Scientist: How does a nanobody grip helices that offer mostly small or greasy side chains, with a few lysines among them? That is the problem posed by this DUF2383 domain-containing protein from Corynebacterium.

Target: MTDLKSTLTGANRDAVVSDMAAFIESSVSGLSGFTGMAIKGAVGAARKADQNVISKGVNRLLPEFADALDPHWRSYRENGAHSGFGDYLEEHHTEVTDSILAVADRNADSIDQPAVAKVYSSVRGKLTGIINDHLGGLGSVIEKHAA

Starting nanobody: EVQLQASGGGLVQAGGSLRLSCAASGRISEFTFMAWFRQAPGKEREFVTAISYSGDVTSYTDSVKGRFTISRDNAKNTVYLEMNSLKPEDTAVYYCATVSIVTLLTSDDFTNAEYWGQGTQVTVSS

Modelled complex:
């Protein structure tokens, strides 16, 4: 079985990055409450500095992200018991979301800009719930390109 | 240091319109919202609306949706509140404020705004 990183960062990488960026944008657009406002405001500020910031971030992190999800993708493919990878990710949300946040946390340690670092540290505790709520869509994007 | 100057209040008949302005002195961080609050006699100050630095993220309390519109002009460092179809229950002192994104993430409400303007009175007669 070809590993998930090789599959997602191969010939289809640009399409994966495009679909993942669109998924993130749609997910952010749907956030509610004060946390949702704050995240939308932070994204808006970042995009004012670089309109491609989401795509660039996705492209930079995609190899580590794929490595983090690879064990879950393999279990899903080998067992054959689930209707879709999104359903698998939701069933295993604690382990999956922890794996995703470990990637985010490692990369946040290298943020140069103090204002950006402070926004991340302030939102970090809310990311578990947000990621859990979007695992279905995340799984669909990944399966589209990896199956 | 940011100083905020709210203006444009007054007396208006129910169904009428007013436009409030909030001019800021000093530099507003990209990681802030400009917000309007109001306080009616005997009541706590309440959130009305907010707008992000980029202008593309807005929020409105339910009682003003469809009637109030927030906008900003970053070249003038000014935020506006267009108030239409005014009702007697809109009578209040209106305040503008800055709220950082960090504050929104950590306190889950707007009451810890960093800077507040002086209020402007809006009175809607029946």
């Amino acid at each position: 079985m070809t590993d998930l990183k090789s599959t997602l960062t191969g010939a289809n990488r640009d399409a994966v990055v495009s679909d993942m960026a669109a998924f993130i944008e749609s997910s952010v657009s749907g956030l509610s409450g004060f946390t949702g406002m704050a995240i939308k405001g932070a994204v808006g500020a970042a995009r004012k500095a670089d309109q491609n910031v989401i795509s660039k971030g996705v492209n930079r992190l995609l190899p580590e992200f794929a490595d983090a999800l690879d064990p879950h993708w393999r279990s899903y493919r080998e067992n054959g018991a689930h209707s879709g990878f999104g359903d698998y990710l939701e069933e295993h949300h604690t382990e999956v979301t922890d794996s995703i946040l470990a990637v985010a946390d490692r990369n946040a340690d290298s943020i140069d800009q103090p204002a950006v670092a402070k926004v991340y540290s302030s939102v970090r505790g809310k990311l578990t719930g947000i990621i859990n709520d979007h695992l279905g869509g995340l799984g669909s994007v990944i399966e589209k390109h990896a199956a | 240091e940011v100083q905020l100057q709210a203006s444009g209040g007054g007396l208006v008949q129910a169904g009428g319109s007013l436009r409030l302005s909030c001019a800021a002195s000093g530099r507003i961080s990209e990681f802030t919202f400009m917000a309007w609050f109001r306080q009616a006699p005997g009541k706590e100050r309440e959130f009305v609306t907010a707008i992000s630095y980029s202008g593309d993220v807005t929020s409105y309390t339910d009682s003003v949706k469809g009637r109030f519109t927030i906008s900003r002009d970053n070249a003038k460092n000014t935020v506006y509140l267009e108030m239409n179809s005014l009702k007697p229950e809109d009578t209040a002192v209106y305040y503008c404020a800055t709220v950082s994104i960090v504050t929104l993430l950590t306190s889950d409400d707007f009451t810890n705004a960093e800077y507040w303007g002086q209020g402007t009175q809006v009175t809607v007669s029946s």

Colleague: Structures and outcomes here all come from prediction, with nothing measured in a lab. Numbering is sequential along each chain, rather than by an antibody scheme.

Scientist: Take F31L+V102L+T106I+F110L. What do the original residues touch?

Colleague: On the target, Phe31 meets Ala42, Ala45 and Ala115; Val102 meets Lys118 and Val119; Thr106 meets Ser122; and Phe110 meets Phe34 and Met37. The variant ranks worse. Leu102 keeps its partners, but Leu31 and Ile106 only graze the target, and Leu110 loses Met37. No single swap can be blamed.

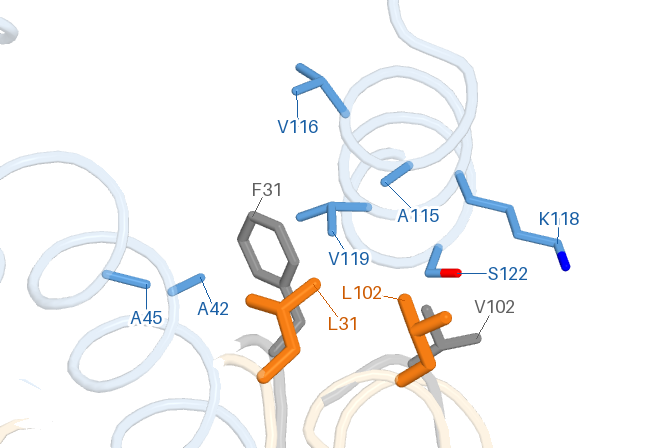
F31L and V102L near target Ala42, Ala45, Lys118 and Val119, with old side chains gray, new ones orange and target residues blue. Each close-up shows one of several predicted models, with close polar atoms joined by dashes; the text counts only contacts that most of the models share.

Scientist: And I101S? In CDR3, Ile101 lies against target Ala38, Gly41, Ala42 and Val119.

Colleague: Predicted binding is reduced. Serine only brushes Ala38 and Val119. Such small target residues probably leave a hollow that needs a larger nonpolar group.

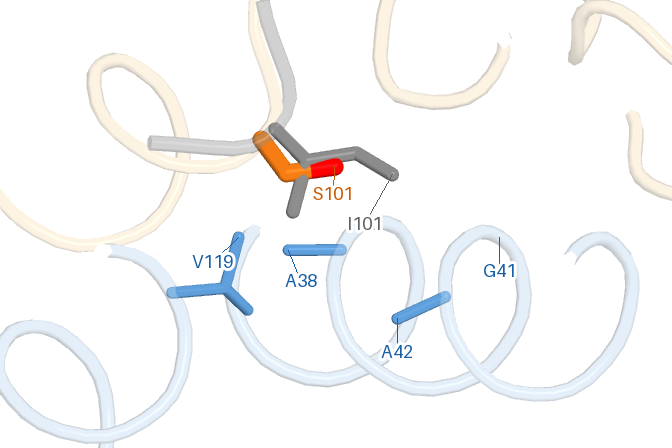
I101S with target Ala38, Gly41, Ala42 and Val119.

Scientist: What about L104I, where the CDR3 leucine touches target Ala38?

Colleague: It ranks better and becomes the current lead. Isoleucine keeps Ala38 and adds target Phe34, perhaps because branching nearer the backbone fits there.

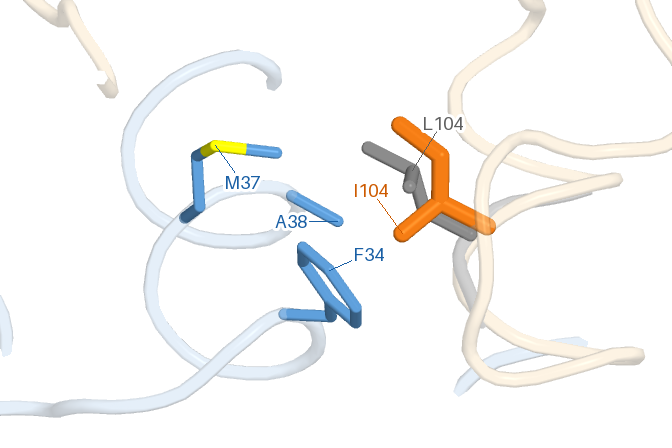
L104I with target Phe34, Met37 and Ala38.

Scientist: Then S54F+T106R? Ser54 in CDR2 touches target Gly44, and Thr106 target Ser122.

Colleague: Predicted binding is improved, so both carry forward. Phe54 reaches target Ala45 and Lys48, and Arg106 hydrogen-bonds to Ser122, though the binder's Phe31 sheds some contacts. Added nonpolar cover or the new bond could be responsible.

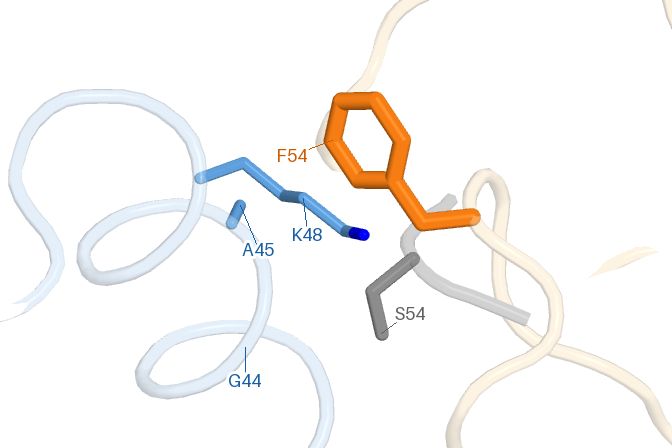
S54F with target Gly44, Ala45 and Lys48.

Scientist: How does F33I fare? This CDR1 ring covers target Met37, Ala38 and Gly41.

Colleague: It is predicted to weaken binding. Isoleucine retains only Met37. Glycine has no side chain, so a flat ring can probably settle against the helix there.

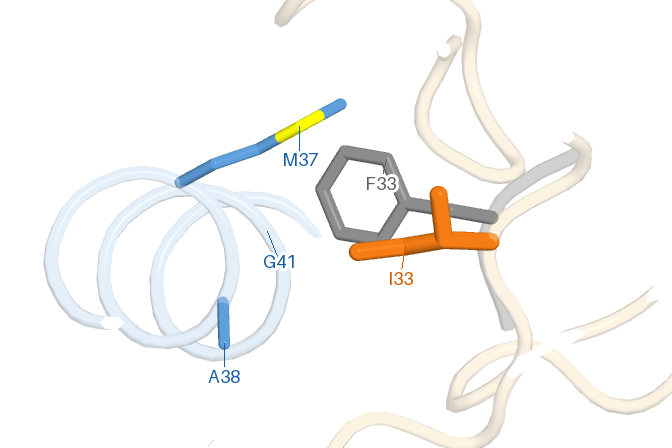
F33I with target Met37, Ala38 and Gly41.

Scientist: And I101L+L105D? Ile101 sits over target Ala38, Gly41 and Ala42. Leu105 touches target Thr35, Ala38, Ser122 and Val123, with a backbone hydrogen bond to Lys126.

Colleague: This ranks far worse. Leu101 loses Gly41, Asp105 keeps only Ser122 and the backbone bond, and the binder's Arg106 loses its hydrogen bond. Charge in a greasy patch is a likely cost, although Leu101 may contribute.

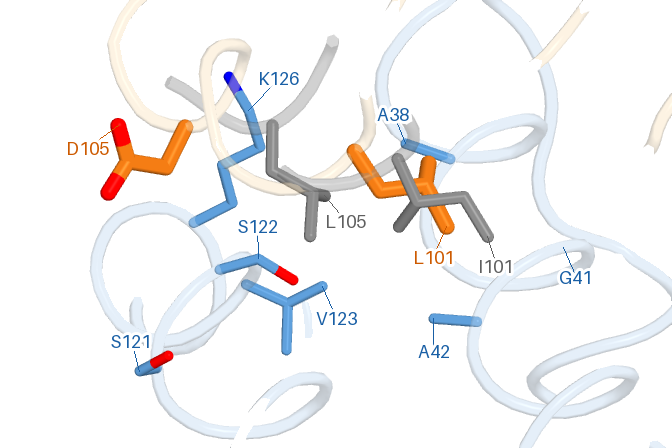
I101L and L105D with target Ala38, Ala42, Ser122, Val123 and Lys126.

Scientist: What of F33M, replacing the ring over target Met37, Ala38 and Gly41?

Colleague: Predicted binding is reduced. Methionine also holds only Met37, suggesting that greasiness cannot replace the ring's shape.

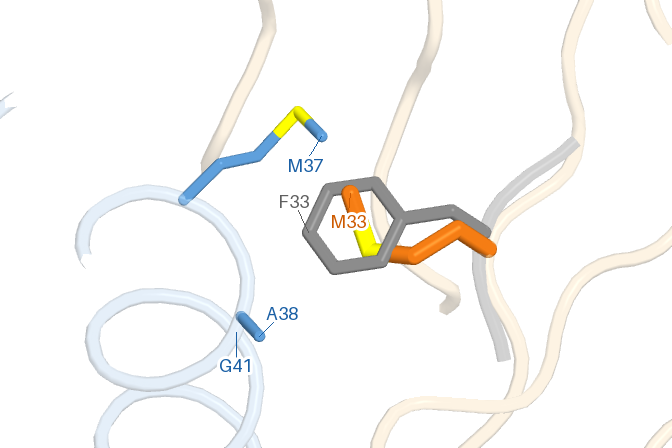
F33M with target Met37, Ala38 and Gly41.

Scientist: In the current lead, Asp108 in CDR3 hydrogen-bonds to target Thr35, including its backbone. What does D108S do?

Colleague: Predicted binding is essentially unchanged, and the lead stays. Serine merely skims target Phe34, Thr35 and Lys126. Those bonds may gain little over bonds to water.

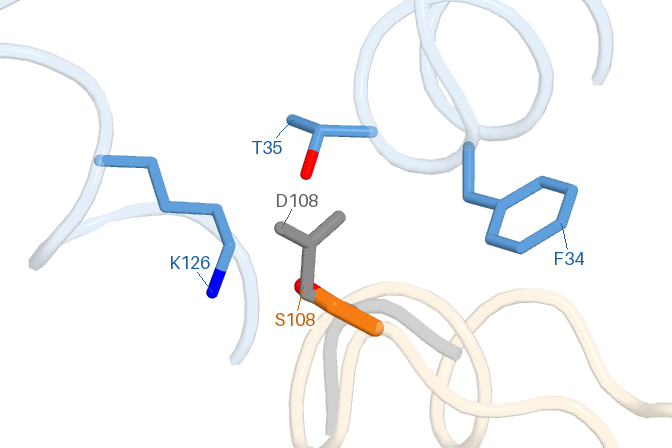
D108S with target Phe34, Thr35 and Lys126.

Scientist: Next is F33Q+S59L+R106G+D108N. Phe33 and Ser59 both touch target Met37, while Arg106 and Asp108 bond to target Ser122 and Thr35.

Colleague: The set ranks worse. Gln33 bonds to Met37's backbone but loses Ala38 and Gly41. Leu59 adds target Phe34 and Asn108 still bonds to Thr35, but Gly106 has no lasting contact and the binder's Leu105 loses its backbone bond. The losses apparently outweigh the gains.

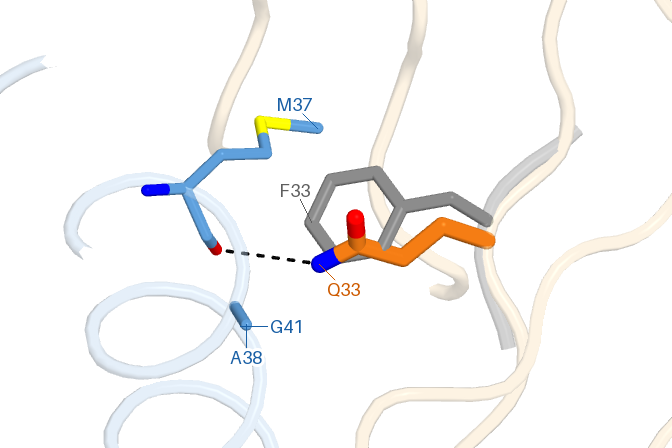
F33Q with target Met37, Ala38 and Gly41.

Scientist: And F31L+I101D? Phe31 now touches target Ala45 and Ala115, and Ile101 still covers target Ala38, Gly41 and Ala42.

Colleague: Predicted binding is sharply reduced. Leu31 shifts to target Ala42 and Lys118, Asp101 hardly makes contact, and the binder's Val102 and Arg106 lose their partners. Burying a charge in that nonpolar hollow is the likelier problem.

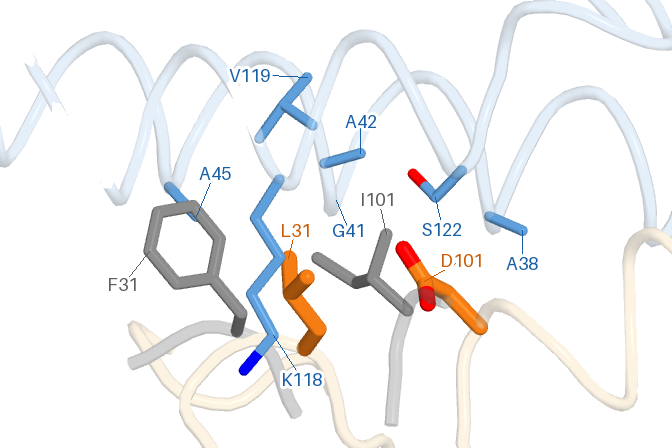
F31L and I101D with target Ala38, Ala42, Ala45 and Lys118.

Scientist: Consider S59R+I104T+R106L+D108Y. On the target, Ser59 meets Met37, Ile104 meets Phe34 and Ala38, and Arg106 and Asp108 bond to Ser122 and Thr35.

Colleague: It ranks far worse. Arg59 spreads over target Gly33, Phe34 and Met37, Thr104 keeps its partners, Leu106 touches Ser122, and Tyr108 meets target Lys126. Lost hydrogen bonds and polar groups beside Phe34 may matter, but the contacts don't explain so large a drop.

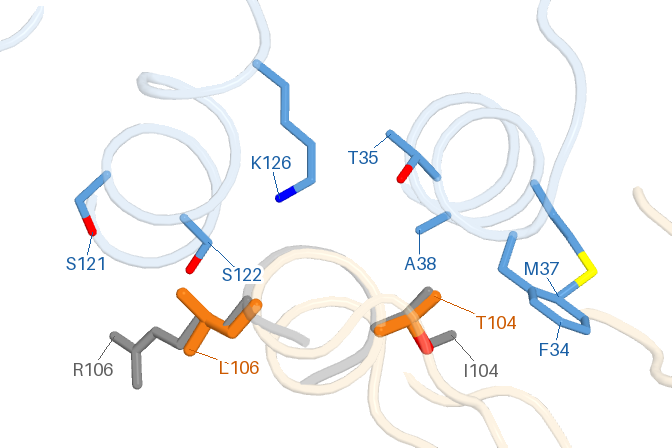
I104T and R106L with target Phe34, Ala38 and Ser122.

Scientist: How about E30P+F31L+D108G+F110V? On the target, Glu30 grazes Ala45, Phe31 meets Ala45 and Ala115, Asp108 bonds to Thr35, and Phe110 meets Phe34 and Met37.

Colleague: The combination is predicted to strengthen binding and becomes the current lead. Yet Pro30, Leu31 and Gly108 touch the target only lightly, and Val110 keeps just Phe34. The contacts don't account for the gain; loop shape or the removal of two negative charges might.

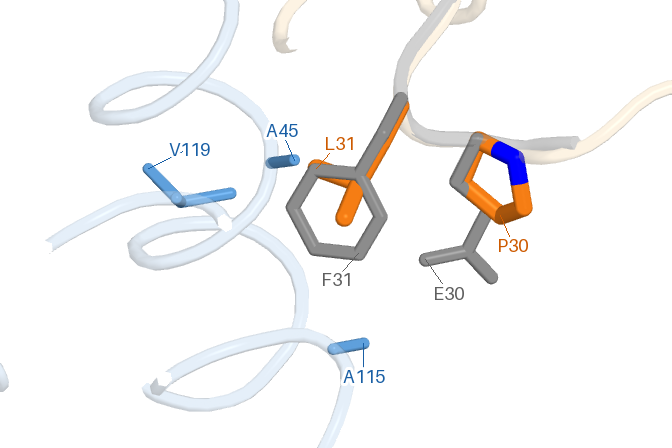
E30P and F31L with target Ala45, Ala115 and Val119.

Scientist: And V102T+I104A? Val102 rests against target Lys118 and Val119, Ile104 against target Phe34 and Ala38.

Colleague: That pair ranks worse. Thr102 keeps its partners and adds target Ser122, while Ala104 loses Phe34 and scarcely reaches Ala38. Lost nonpolar bulk is a plausible cause.

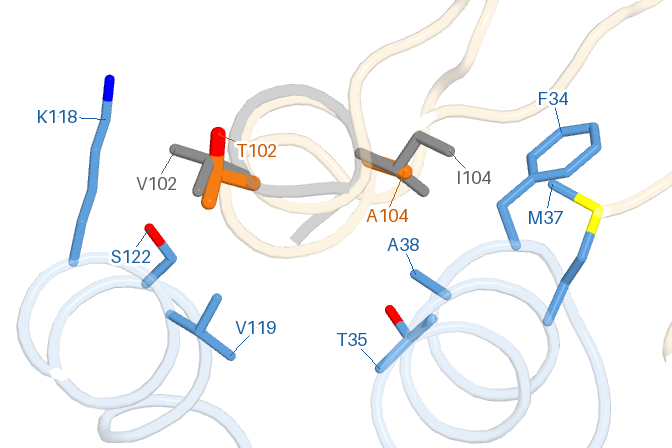
V102T and I104A with target Phe34, Ala38, Lys118 and Val119.

Scientist: What about F33L+F54L+I104G+G108A? On the target, Phe33 covers Met37, Ala38 and Gly41; Phe54, Ala45 and Lys48; and Ile104, Phe34 and Ala38. Gly108 is barely in contact.

Colleague: Predicted binding is greatly reduced, and the nanobody cannot be placed reliably, so its new contacts are unknown. Trimming three nonpolar side chains together may remove too much.

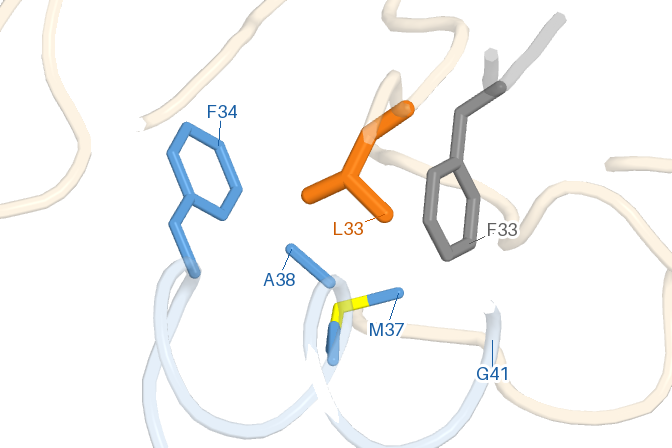
F33L with target Phe34, Met37, Ala38 and Gly41.

Scientist: Then F33T+D56E? Phe33 has those same partners, and Asp56 in CDR2 brushes target Gly44.

Colleague: It ranks worse. Thr33 hardly reaches Met37, and Glu56 makes only glancing contacts from target Lys40 to Ala45. The missing ring probably matters most.

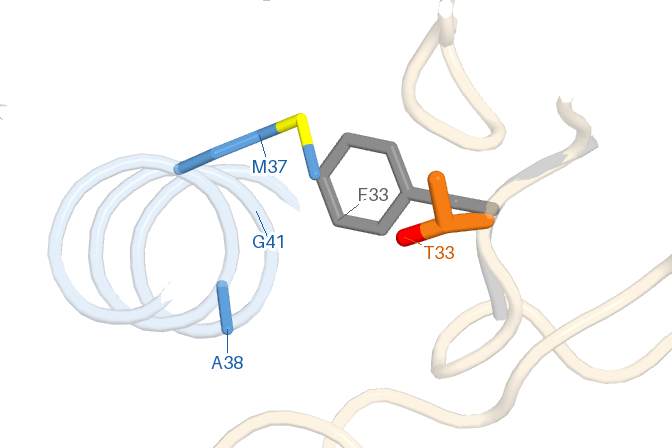
F33T with target Met37, Ala38 and Gly41.

Scientist: And F33G+F54Y+D56Y+G108Y? Phe33 and Phe54 cover the target helix between Met37 and Lys48, while Asp56 and Gly108 only skim the target.

Colleague: The variant ranks far worse, with no dependable binding arrangement. Losing the ring at 33 could contribute, as could crowding by the tyrosines.

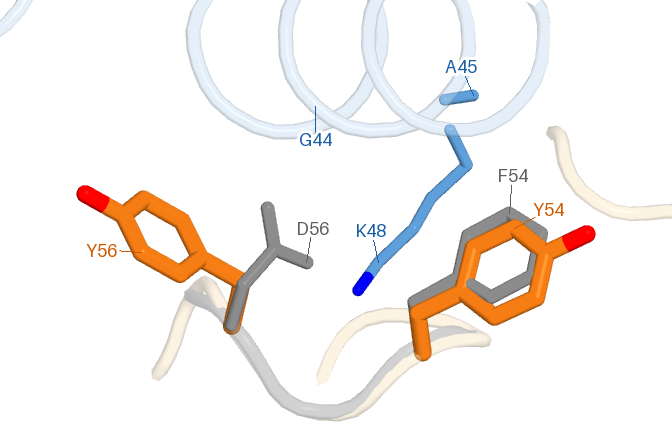
F54Y and D56Y, laid onto the earlier design's pose, with target Gly44, Ala45 and Lys48.

Scientist: What does F33L+F54L+V57I+V110I do? The rings cover that same stretch, Val57 touches target Lys40, and Val110 target Phe34.

Colleague: It is predicted to weaken binding. Leu33 holds only Met37, and Leu54 trades target Ala45 for Gly44. Ile57 adds Met37 and Ile110 keeps Phe34, which apparently cannot make up for the rings.

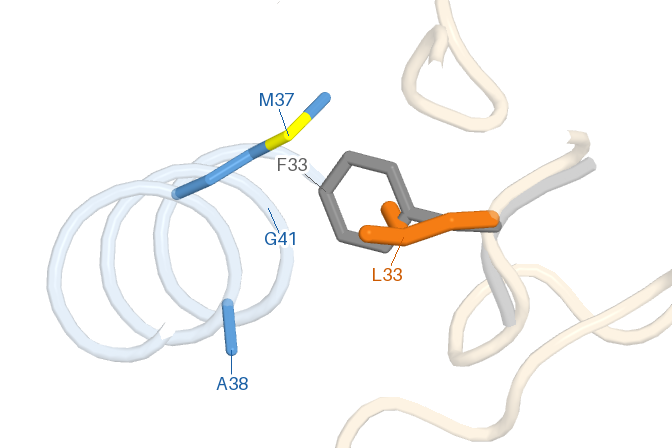
F33L with target Met37, Ala38 and Gly41.

Scientist: Which design is best overall?

Colleague: The one carrying E30P+F31L+S54F+L104I+T106R+D108G+F110V. It ranks far better than the start, with a confidently predicted interface.

Final nanobody: EVQLQASGGGLVQAGGSLRLSCAASGRISPLTFMAWFRQAPGKEREFVTAISYFGDVTSYTDSVKGRFTISRDNAKNTVYLEMNSLKPEDTAVYYCATVSIVTILRSGDVTNAEYWGQGTQVTVSS

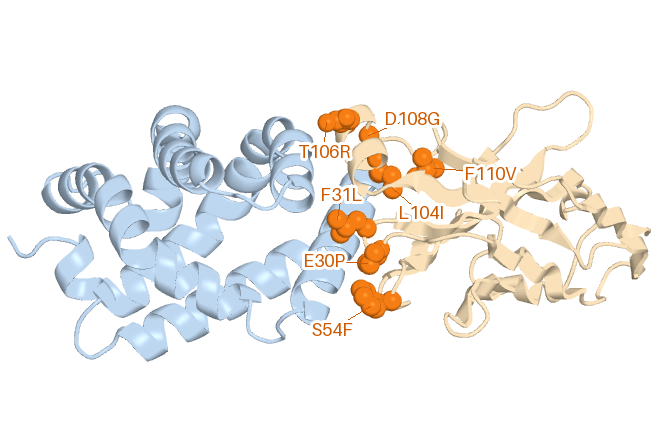
The whole final complex, target pale blue and binder pale orange, with side chains that differ from the start as orange spheres.

Scientist: So what does this target want?

Colleague: The predictions favor well-shaped nonpolar side chains over its small helical residues. Single swaps support three binder positions: Phe33 across target Met37, Ala38 and Gly41; Ile101 over target Ala38, Gly41 and Ala42; and Ile104 against target Phe34 and Ala38.

Combined swaps suggest, less firmly, keeping Leu105 by target Ser122 and Val123, Val102 by target Lys118 and Val119, Phe54 by target Ala45 and Lys48, and Arg106 bonded to Ser122. The binder can do without Asp108, and smaller residues at 31 and 110 are tolerated in the final combination. The predictions argue against replacing the ring at 33, shrinking 101 or 104, and putting an acid at 101 or 105.